The difficulty with this site on the GNAT family N-acetyltransferase from Maritimibacter was its mixed chemistry. Greasy valines and aromatic rings lay among arginines on a set of β-strands, so a partner had to cover nonpolar surface while accommodating charges and backbone groups that water would otherwise satisfy.

Target sequence: MRALRRLVRRGRVRVARRGPRVVGFIAVADGEVHGLYLEPGVRGRGVGHCLIADAQARADRLGLWAHAANHRARRFYAANGFRPTAIGDGNDERLTELRFEWERA

Starting minibinder, 75 residues: MKMKELFKFLEKMIEISPDGIEDVPEVTLNGPDLFIVPLSKKDKKKAKKLYKKFIKKNKPTKSQKKIFEILGLEE

A model of the two together, with the target as the first chain:
Amino acid sequence: MRALRRLVRRGRVRVARRGPRVVGFIAVADGEVHGLYLEPGVRGRGVGHCLIADAQARADRLGLWAHAANHRARRFYAANGFRPTAIGDGNDERLTELRFEWERA
Amino acid sequence: MKMKELFKFLEKMIEISPDGIEDVPEVTLNGPDLFIVPLSKKDKKKAKKLYKKFIKKNKPTKSQKKIFEILGLEE
Repeated sequence: MRALRRLVRRGRVRVARRGPRVVGFIAVADGEVHGLYLEPGVRGRGVGHCLIADAQARADRLGLWAHAANHRARRFYAANGFRPTAIGDGNDERLTELRFEWERA
Repeated sequence: MKMKELFKFLEKMIEISPDGIEDVPEVTLNGPDLFIVPLSKKDKKKAKKLYKKFIKKNKPTKSQKKIFEILGLEE
């Protein structure tokens, strides 16, 4: 087993599907959530929780950046045990980002 | 690119590697199937060919490129 290959393989994309249709996915690498996306029609039906819980089952820590104006995402992550820990500086207030972190207790 | 195109691409990736299904706890009455999108060496050549055609029509954003890197498709 080569060390470089192991580091690359710590990345994972998990897909939520209903029948043949993809309804959401989560992309995680090295404890960072790089994407969590849901089809609009399935929001609020627990698919997002299922995806984040799957990531939490496989990691001791997870972190991500979310736009401060994205109040749905902020509520979602708070409801799933994430806490805001930092503010990303930007020259454009519309692009302000919040750092969210979760750790296994 | 638009998210519906990315979802369609992921559907095609699952068709290439259908053995990636894993059970997950049900969170709704008909909860989703969760997949790892793993690619065997054989399937990876086909997936990269599809990916190259896909990104000619659908330019990924910087964050979307990271998703394809995680899938092992970006070079």

In the starting model, the binder's strand paired with the target's backbone at Val13, Val15 and Arg17. Helix 1 lay against target Val22, Phe25 and Tyr37, and helix 3 against target Val13, Ala27 and His34. Every structure and outcome here came from computational prediction, with nothing measured. A script chose the substitutions, all in the binder, and applied them to the best design so far.

## Mutant 1: helix 1 and a loop

Carrying Phe7Tyr, Glu11Gln and Glu22Gln, this mutant was predicted to underperform the starting design in binding the target. Phe7 had filled a broad patch including target Val22, Phe25 and Tyr37, Glu11 had hydrogen-bonded to the target's Val22 backbone, and loop residue Glu22 had paired with target Arg14 and Arg58. Glutamine cannot form those salt bridges, but without a reliable model of the complex the cause stayed open.

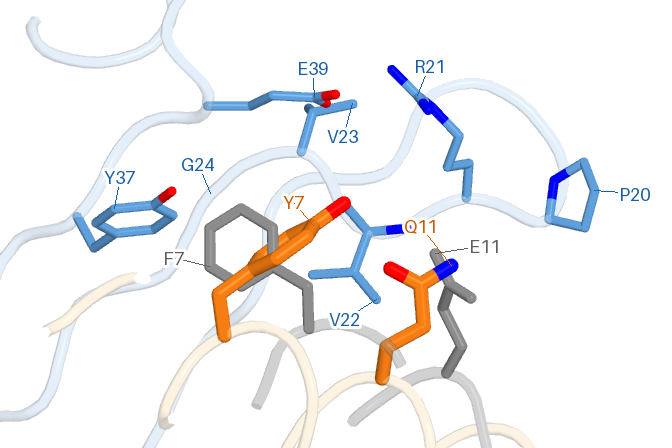
Phe7Tyr and Glu11Gln near target Val22, Tyr37 and Glu39, with old side chains gray, new ones orange and target residues blue. Throughout, dashed lines are the polar contacts of just the one model drawn; a bond that most other predictions lack is treated as absent in the text.

## Mutant 2: helix, loop and strand

The substitution set Leu6Arg, Val24Ser and Leu34Ile ranked below the starting design in predicted binding. Binder Leu6 had rested on target Phe25, Leu34 had met target Ala16 and Asp54, and Val24 had only grazed target Arg14. The mutant could not be placed confidently, though putting a charge on the nonpolar face of helix 1 was a plausible cost.

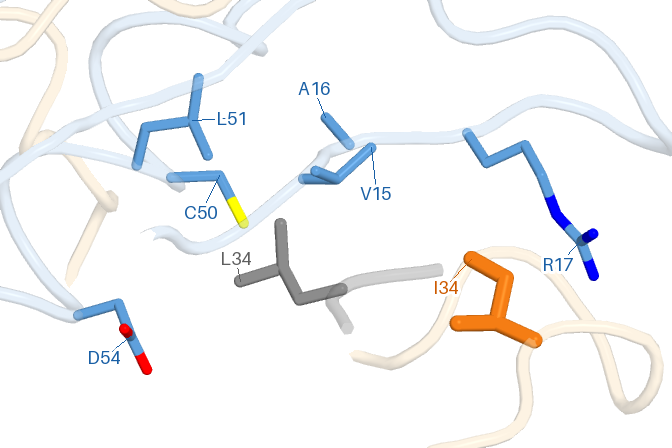
Leu34Ile laid onto the earlier design's pose, near target Ala16 and Asp54.

## Mutant 3: position 66

The predicted interaction between the target and the Lys66Glu mutant was essentially unaffected. In helix 3, lysine's packing against target His34 gave way to a hydrogen bond, and the binder shifted. The position apparently tolerated either charge, and the substitution was not kept.

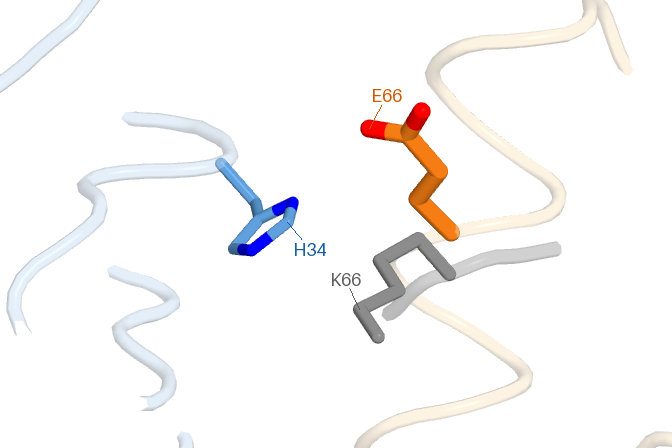
Lys66Glu beside target His34.

## Mutant 4: two loop residues and position 66

With Ile21Gly, Thr28Ser and Lys66Glu, the binder roughly matched the starting design in predicted binding. Loop position 21 had no consistent contact before or after, and position 28 lost only a glancing one with target Arg18. Glu66 now merely brushed target His34, suggesting that its earlier hydrogen bond mattered little.

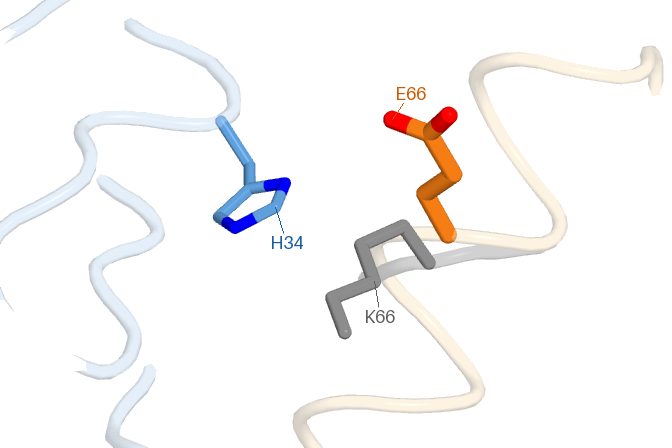
Lys66Glu and target His34 in this triple mutant.

## Mutant 5: along the strand

The set Phe35Tyr, Ile36Glu and Pro38Lys was predicted to outperform the starting design by a wide margin. Tyr35 preserved the backbone pairing with target Val15 and the packing on target Arg17. Ile36 had touched only target Arg14, whereas Glu36 lay against both target arginines, Arg12 and Arg14, and formed a salt bridge with Arg12. Lys38, like the proline, made no lasting contact, and binder Met3 left target Phe25.

An acid between arginines was an attractive explanation, although no substitution was isolated here. All three were carried forward.

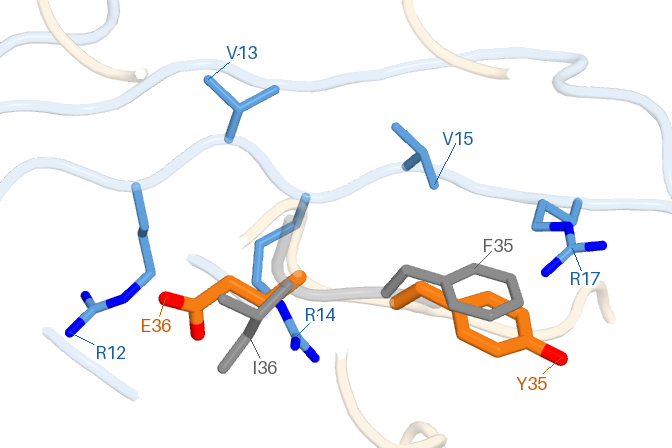
Phe35Tyr and Ile36Glu along target Arg12, Arg14, Val15 and Arg17.

## Mutant 6: position 10

With Leu10Asn, the predicted interaction suffered badly relative to the best design so far. Leucine had packed on target Phe25 from helix 1, and the mutant gave no dependable pose. A small polar amide probably covered that ring poorly and was costly to bury.

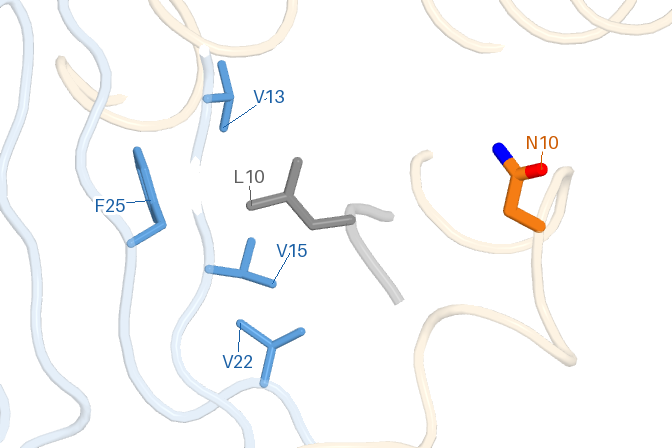
Leu10Asn laid onto the earlier design's pose, near target Val13 and Phe25.

## Mutant 7: strand and helix 3

A binder carrying Glu36Phe and Leu71Gln was predicted to fall far short of the best design so far. The first substitution removed the acid paired with target Arg12, and the second made a residue that had packed on target Val13 polar. Either could have hurt, and no trustworthy complex emerged.

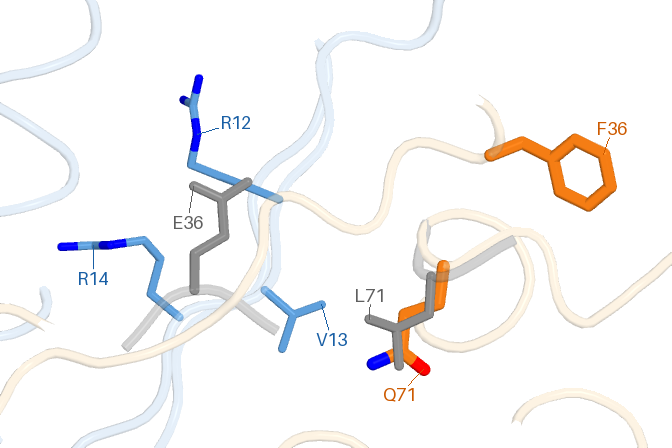
Glu36Phe and Leu71Gln laid onto the earlier design's pose, near target Arg12, Val13 and Arg14.

## Mutant 8: one face of helix 1

The set Phe7Tyr, Leu10Phe and Glu11Ile ranked below the best design so far in predicted binding. Tyr7 hydrogen-bonded to the target's Val22 backbone, as Glu11 had, but lost packing on target Val22 through Phe25. Ile11 only packed on target Val22. Phe10 added target Val13, and binder Ile67 gained target Ala27 and His34, perhaps too little to offset the losses at position 7.

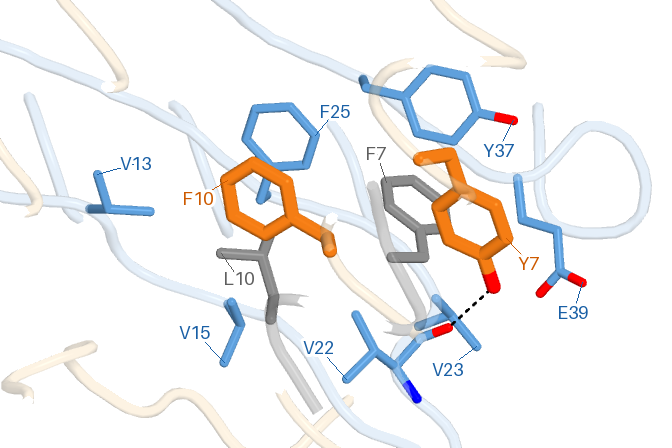
Phe7Tyr and Leu10Phe among target Val13, Val22, Phe25 and Tyr37.

## Mutant 9: position 24

The modelled interaction with the Val24Phe mutant was about unchanged. Neither side chain at this loop position held a steady contact. Binder Asp23 gained a salt bridge with target Arg14 and binder Thr28 reached target Cys50, without evident benefit, so valine stayed.

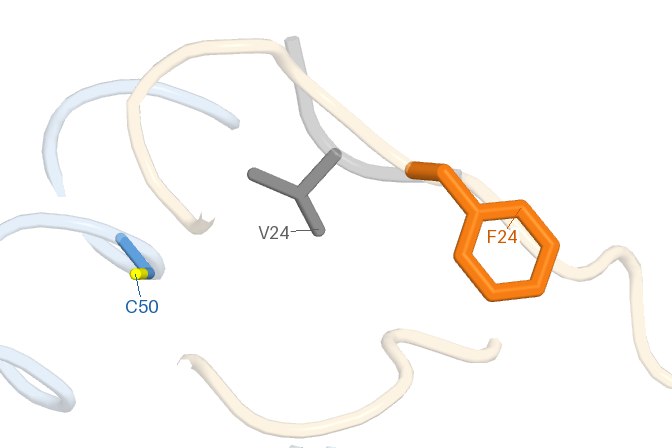
Val24Phe with target Cys50.

## Mutant 10: position 70

Carrying Ile70Trp, the binder was predicted to underperform the best design so far. Isoleucine had fitted among target Gly11, Arg12, Val13, Ala27, Ala29 and His34. Tryptophan lost Arg12 and Val13, and binder Lys66 came away from target His34. The large ring probably suited this spot less well, despite a new salt bridge from binder Glu36 to target Arg14.

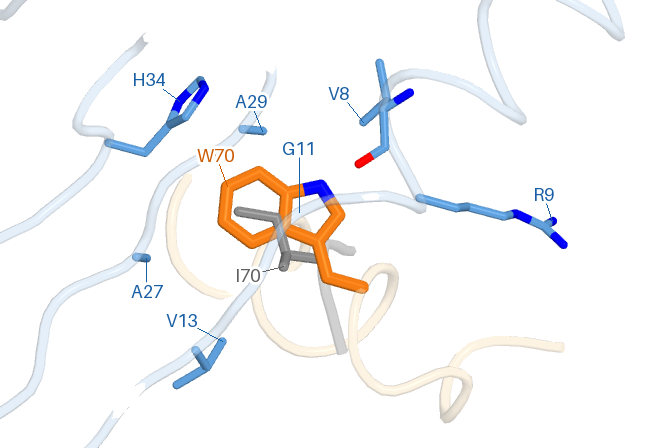
Ile70Trp among target Gly11, Val13, Ala27, Ala29 and His34.

## Mutant 11: positions 31, 36 and 66

The set Gly31Asp, Glu36Trp and Lys66Tyr ranked far below the best design so far in predicted binding. Loop residue Gly31 had made no steady contact, and Lys66 had touched target His34. As in mutant 7, an aromatic replaced the acid facing target Arg12 and the pose became uncertain, which was suggestive but did not isolate a cause.

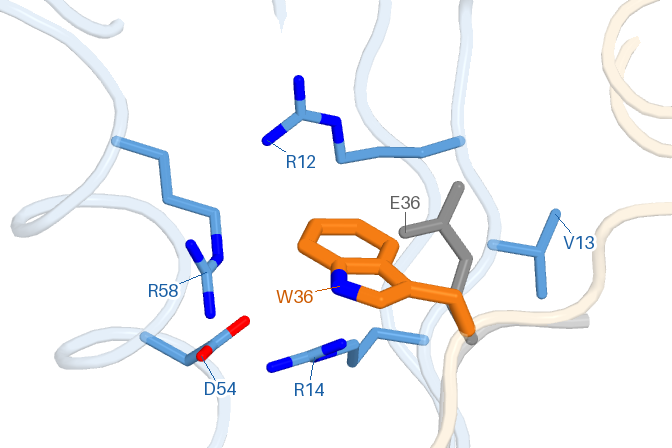
Glu36Trp near target Arg12 and Arg14.

## Mutant 12: position 66 again

The predicted interaction benefited from Lys66Pro. Proline packed on target His34 just as lysine had, while binder Asp23 gained a salt bridge with target Arg14. That bridge had brought no gain in mutant 9, so the contacts did not really explain the result. Proline's rigid ring may have helped position helix 3. This became the best design so far.

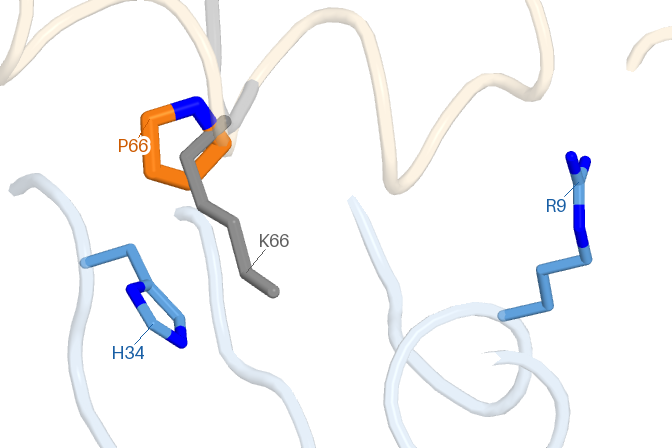
Lys66Pro near target Arg9 and His34.

## Mutant 13: positions 6, 36 and 74

With Leu6Ile, Glu36Arg and Glu74Met, the binder was predicted to bind far more weakly than the best design so far. Ile6 still touched target Phe25, joined by binder Met3, and position 74 remained without steady contact. Arg36 kept its packing but put a positive charge beside target Arg12, and binder Asp23 lost target Arg14. Repulsion replacing attraction was the likeliest explanation.

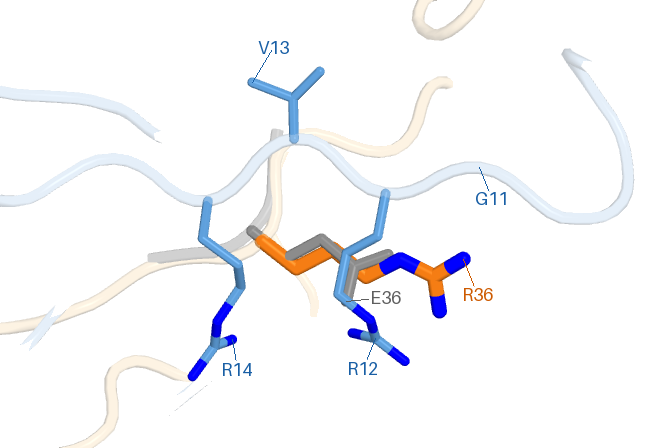
Glu36Arg beside target Arg12 and Arg14.

## Mutant 14: positions 6 and 35

The pair Leu6Lys and Tyr35Phe fell far behind the best design so far in predicted binding. Lys6 abandoned target Phe25 and only skimmed target Tyr37. Phe35 kept its backbone pairing but lost packing on target Val15. The binder shifted, separating its Glu11 from target Arg21 and its Asp23 from target Arg14. A charge at position 6 again looked suspect, though the missing hydroxyl could also have mattered.

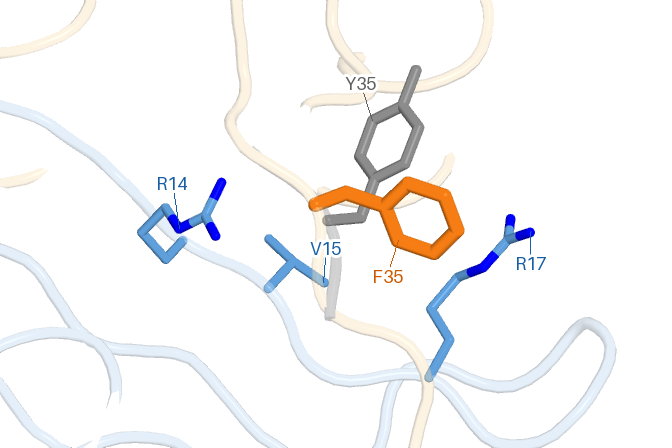
Tyr35Phe near target Val15 and Arg17.

## Mutant 15: positions 11 and 31

With Glu11Gln and Gly31Pro, the predicted interaction suffered heavily. Gln11 lost target Arg21 but kept the hydrogen bond to the target's Val22 backbone and added one to target Glu39. Pro31 only grazed target Arg18 and Cys50. Contacts elsewhere were both gained and lost, including the loss of binder Asp23's salt bridge, and did not account for so large a drop. Proline may have strained a loop that relied on glycine's flexibility.

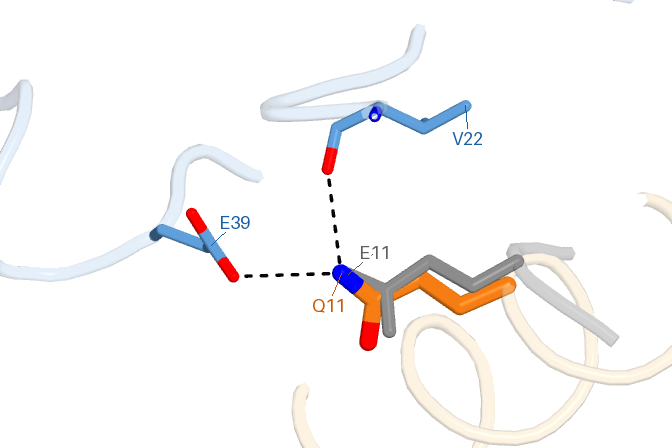
Glu11Gln near target Val22 and Glu39, with the old binder laid onto the new pose.

## Mutant 16: positions 23 and 37

A binder carrying Asp23Gln and Val37Met was predicted to underperform the best design so far. Met37 reproduced valine's backbone pairing with target Val13 and its packing on target Val13 and Val15. Asp23, although close to the like-charged target Asp54, had paired with target Arg14 and Arg58, whereas Gln23 held no contact. Binder Glu36 picked up target Arg14, but losing the loop's acid or the strand-favoring valine may have outweighed that.

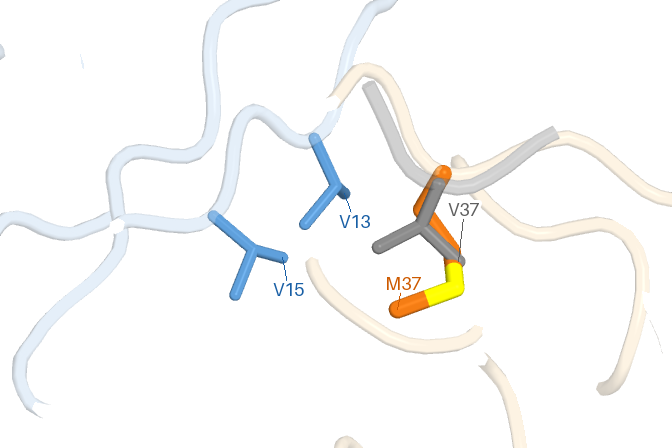
Val37Met against target Val13 and Val15.

## Mutant 17: position 36

The single substitution Glu36Asp ranked below the best design so far in predicted binding. Aspartate formed salt bridges with both target Arg12 and Arg14 but no longer packed against them, and binder Lys38 came close to target Arg12. Charge alone thus seemed insufficient. Glutamate's extra methylene probably supplied useful packing, and aspartate is generally less comfortable in strands.

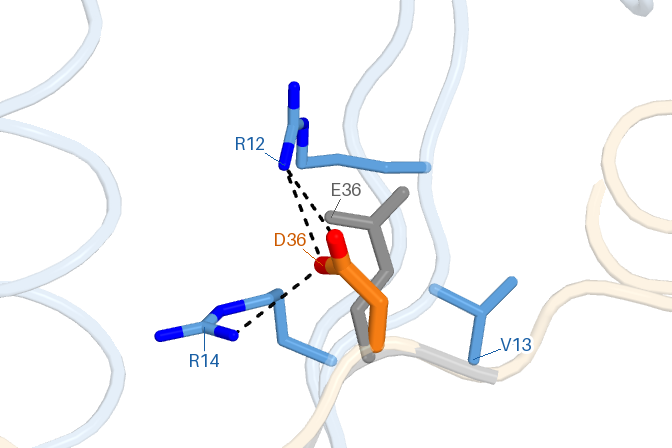
Glu36Asp near target Arg12 and Arg14.

## Mutant 18: positions 10 and 11

The predicted interaction benefited from Leu10Ile together with Glu11Lys. Ile10 kept target Phe25 and added target Val13. Lys11 gave up target Arg21 and the backbone hydrogen bond, but still packed on target Val22 and formed a salt bridge with target Glu39. Binder Met3 gained target Phe25, Gly35 and Leu36, while binder Phe7, Ile67 and Ile70 shed some packing. Better nonpolar fit and charge matching could both have contributed, and both substitutions were kept.

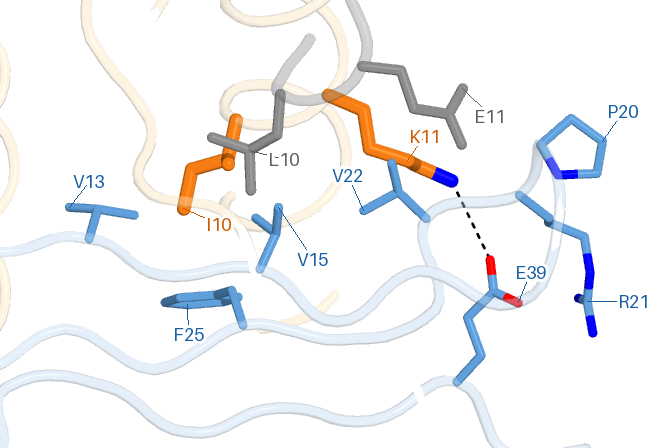
Leu10Ile and Glu11Lys near target Val13, Val22, Phe25 and Glu39.

## What the target asked of a binder

Mutant 18 was the best overall, with a confidently modelled interface and predicted binding far better than at the start. It carried Leu10Ile, Glu11Lys, Phe35Tyr, Ile36Glu, Pro38Lys and Lys66Pro.

Final sequence: MKMKELFKFIKKMIEISPDGIEDVPEVTLNGPDLYEVKLSKKDKKKAKKLYKKFIKKNKPTKSQKPIFEILGLEE

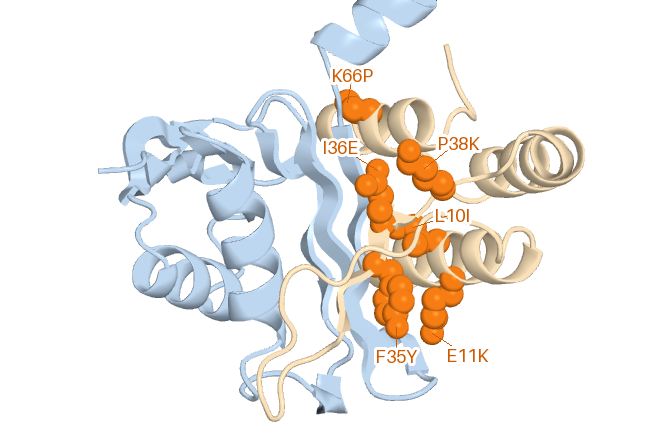
The final complex, with the target pale blue, the binder pale orange and side chains that differ from the start as orange spheres.

The predictions favored a binder strand, residues 33 to 37, paired with the target's backbone and presenting Tyr35 to target Val15 and Arg17, and Glu36 to target Arg12 and Arg14. Glutamate did better there than aspartate, and mutants with aromatics or arginine at that position fared very poorly. Loop residue Asp23 offered target Arg14 another acid.

On helix 1, they favored nonpolar Met3, Leu6, Phe7 and Ile10 around target Phe25, with Lys11 reaching target Glu39. On helix 3, they favored Pro66 against target His34 and aliphatic residues at 67, 70 and 71. Loop positions 21, 24 and 28 seemed tolerant.

The clearest things to avoid were asparagine at binder position 10, aspartate at 36 and tryptophan at 70, each tested alone. From combined substitutions, the predictions also argued more tentatively against a positive charge at 6 or 36, tyrosine at 7 and replacing Gly31.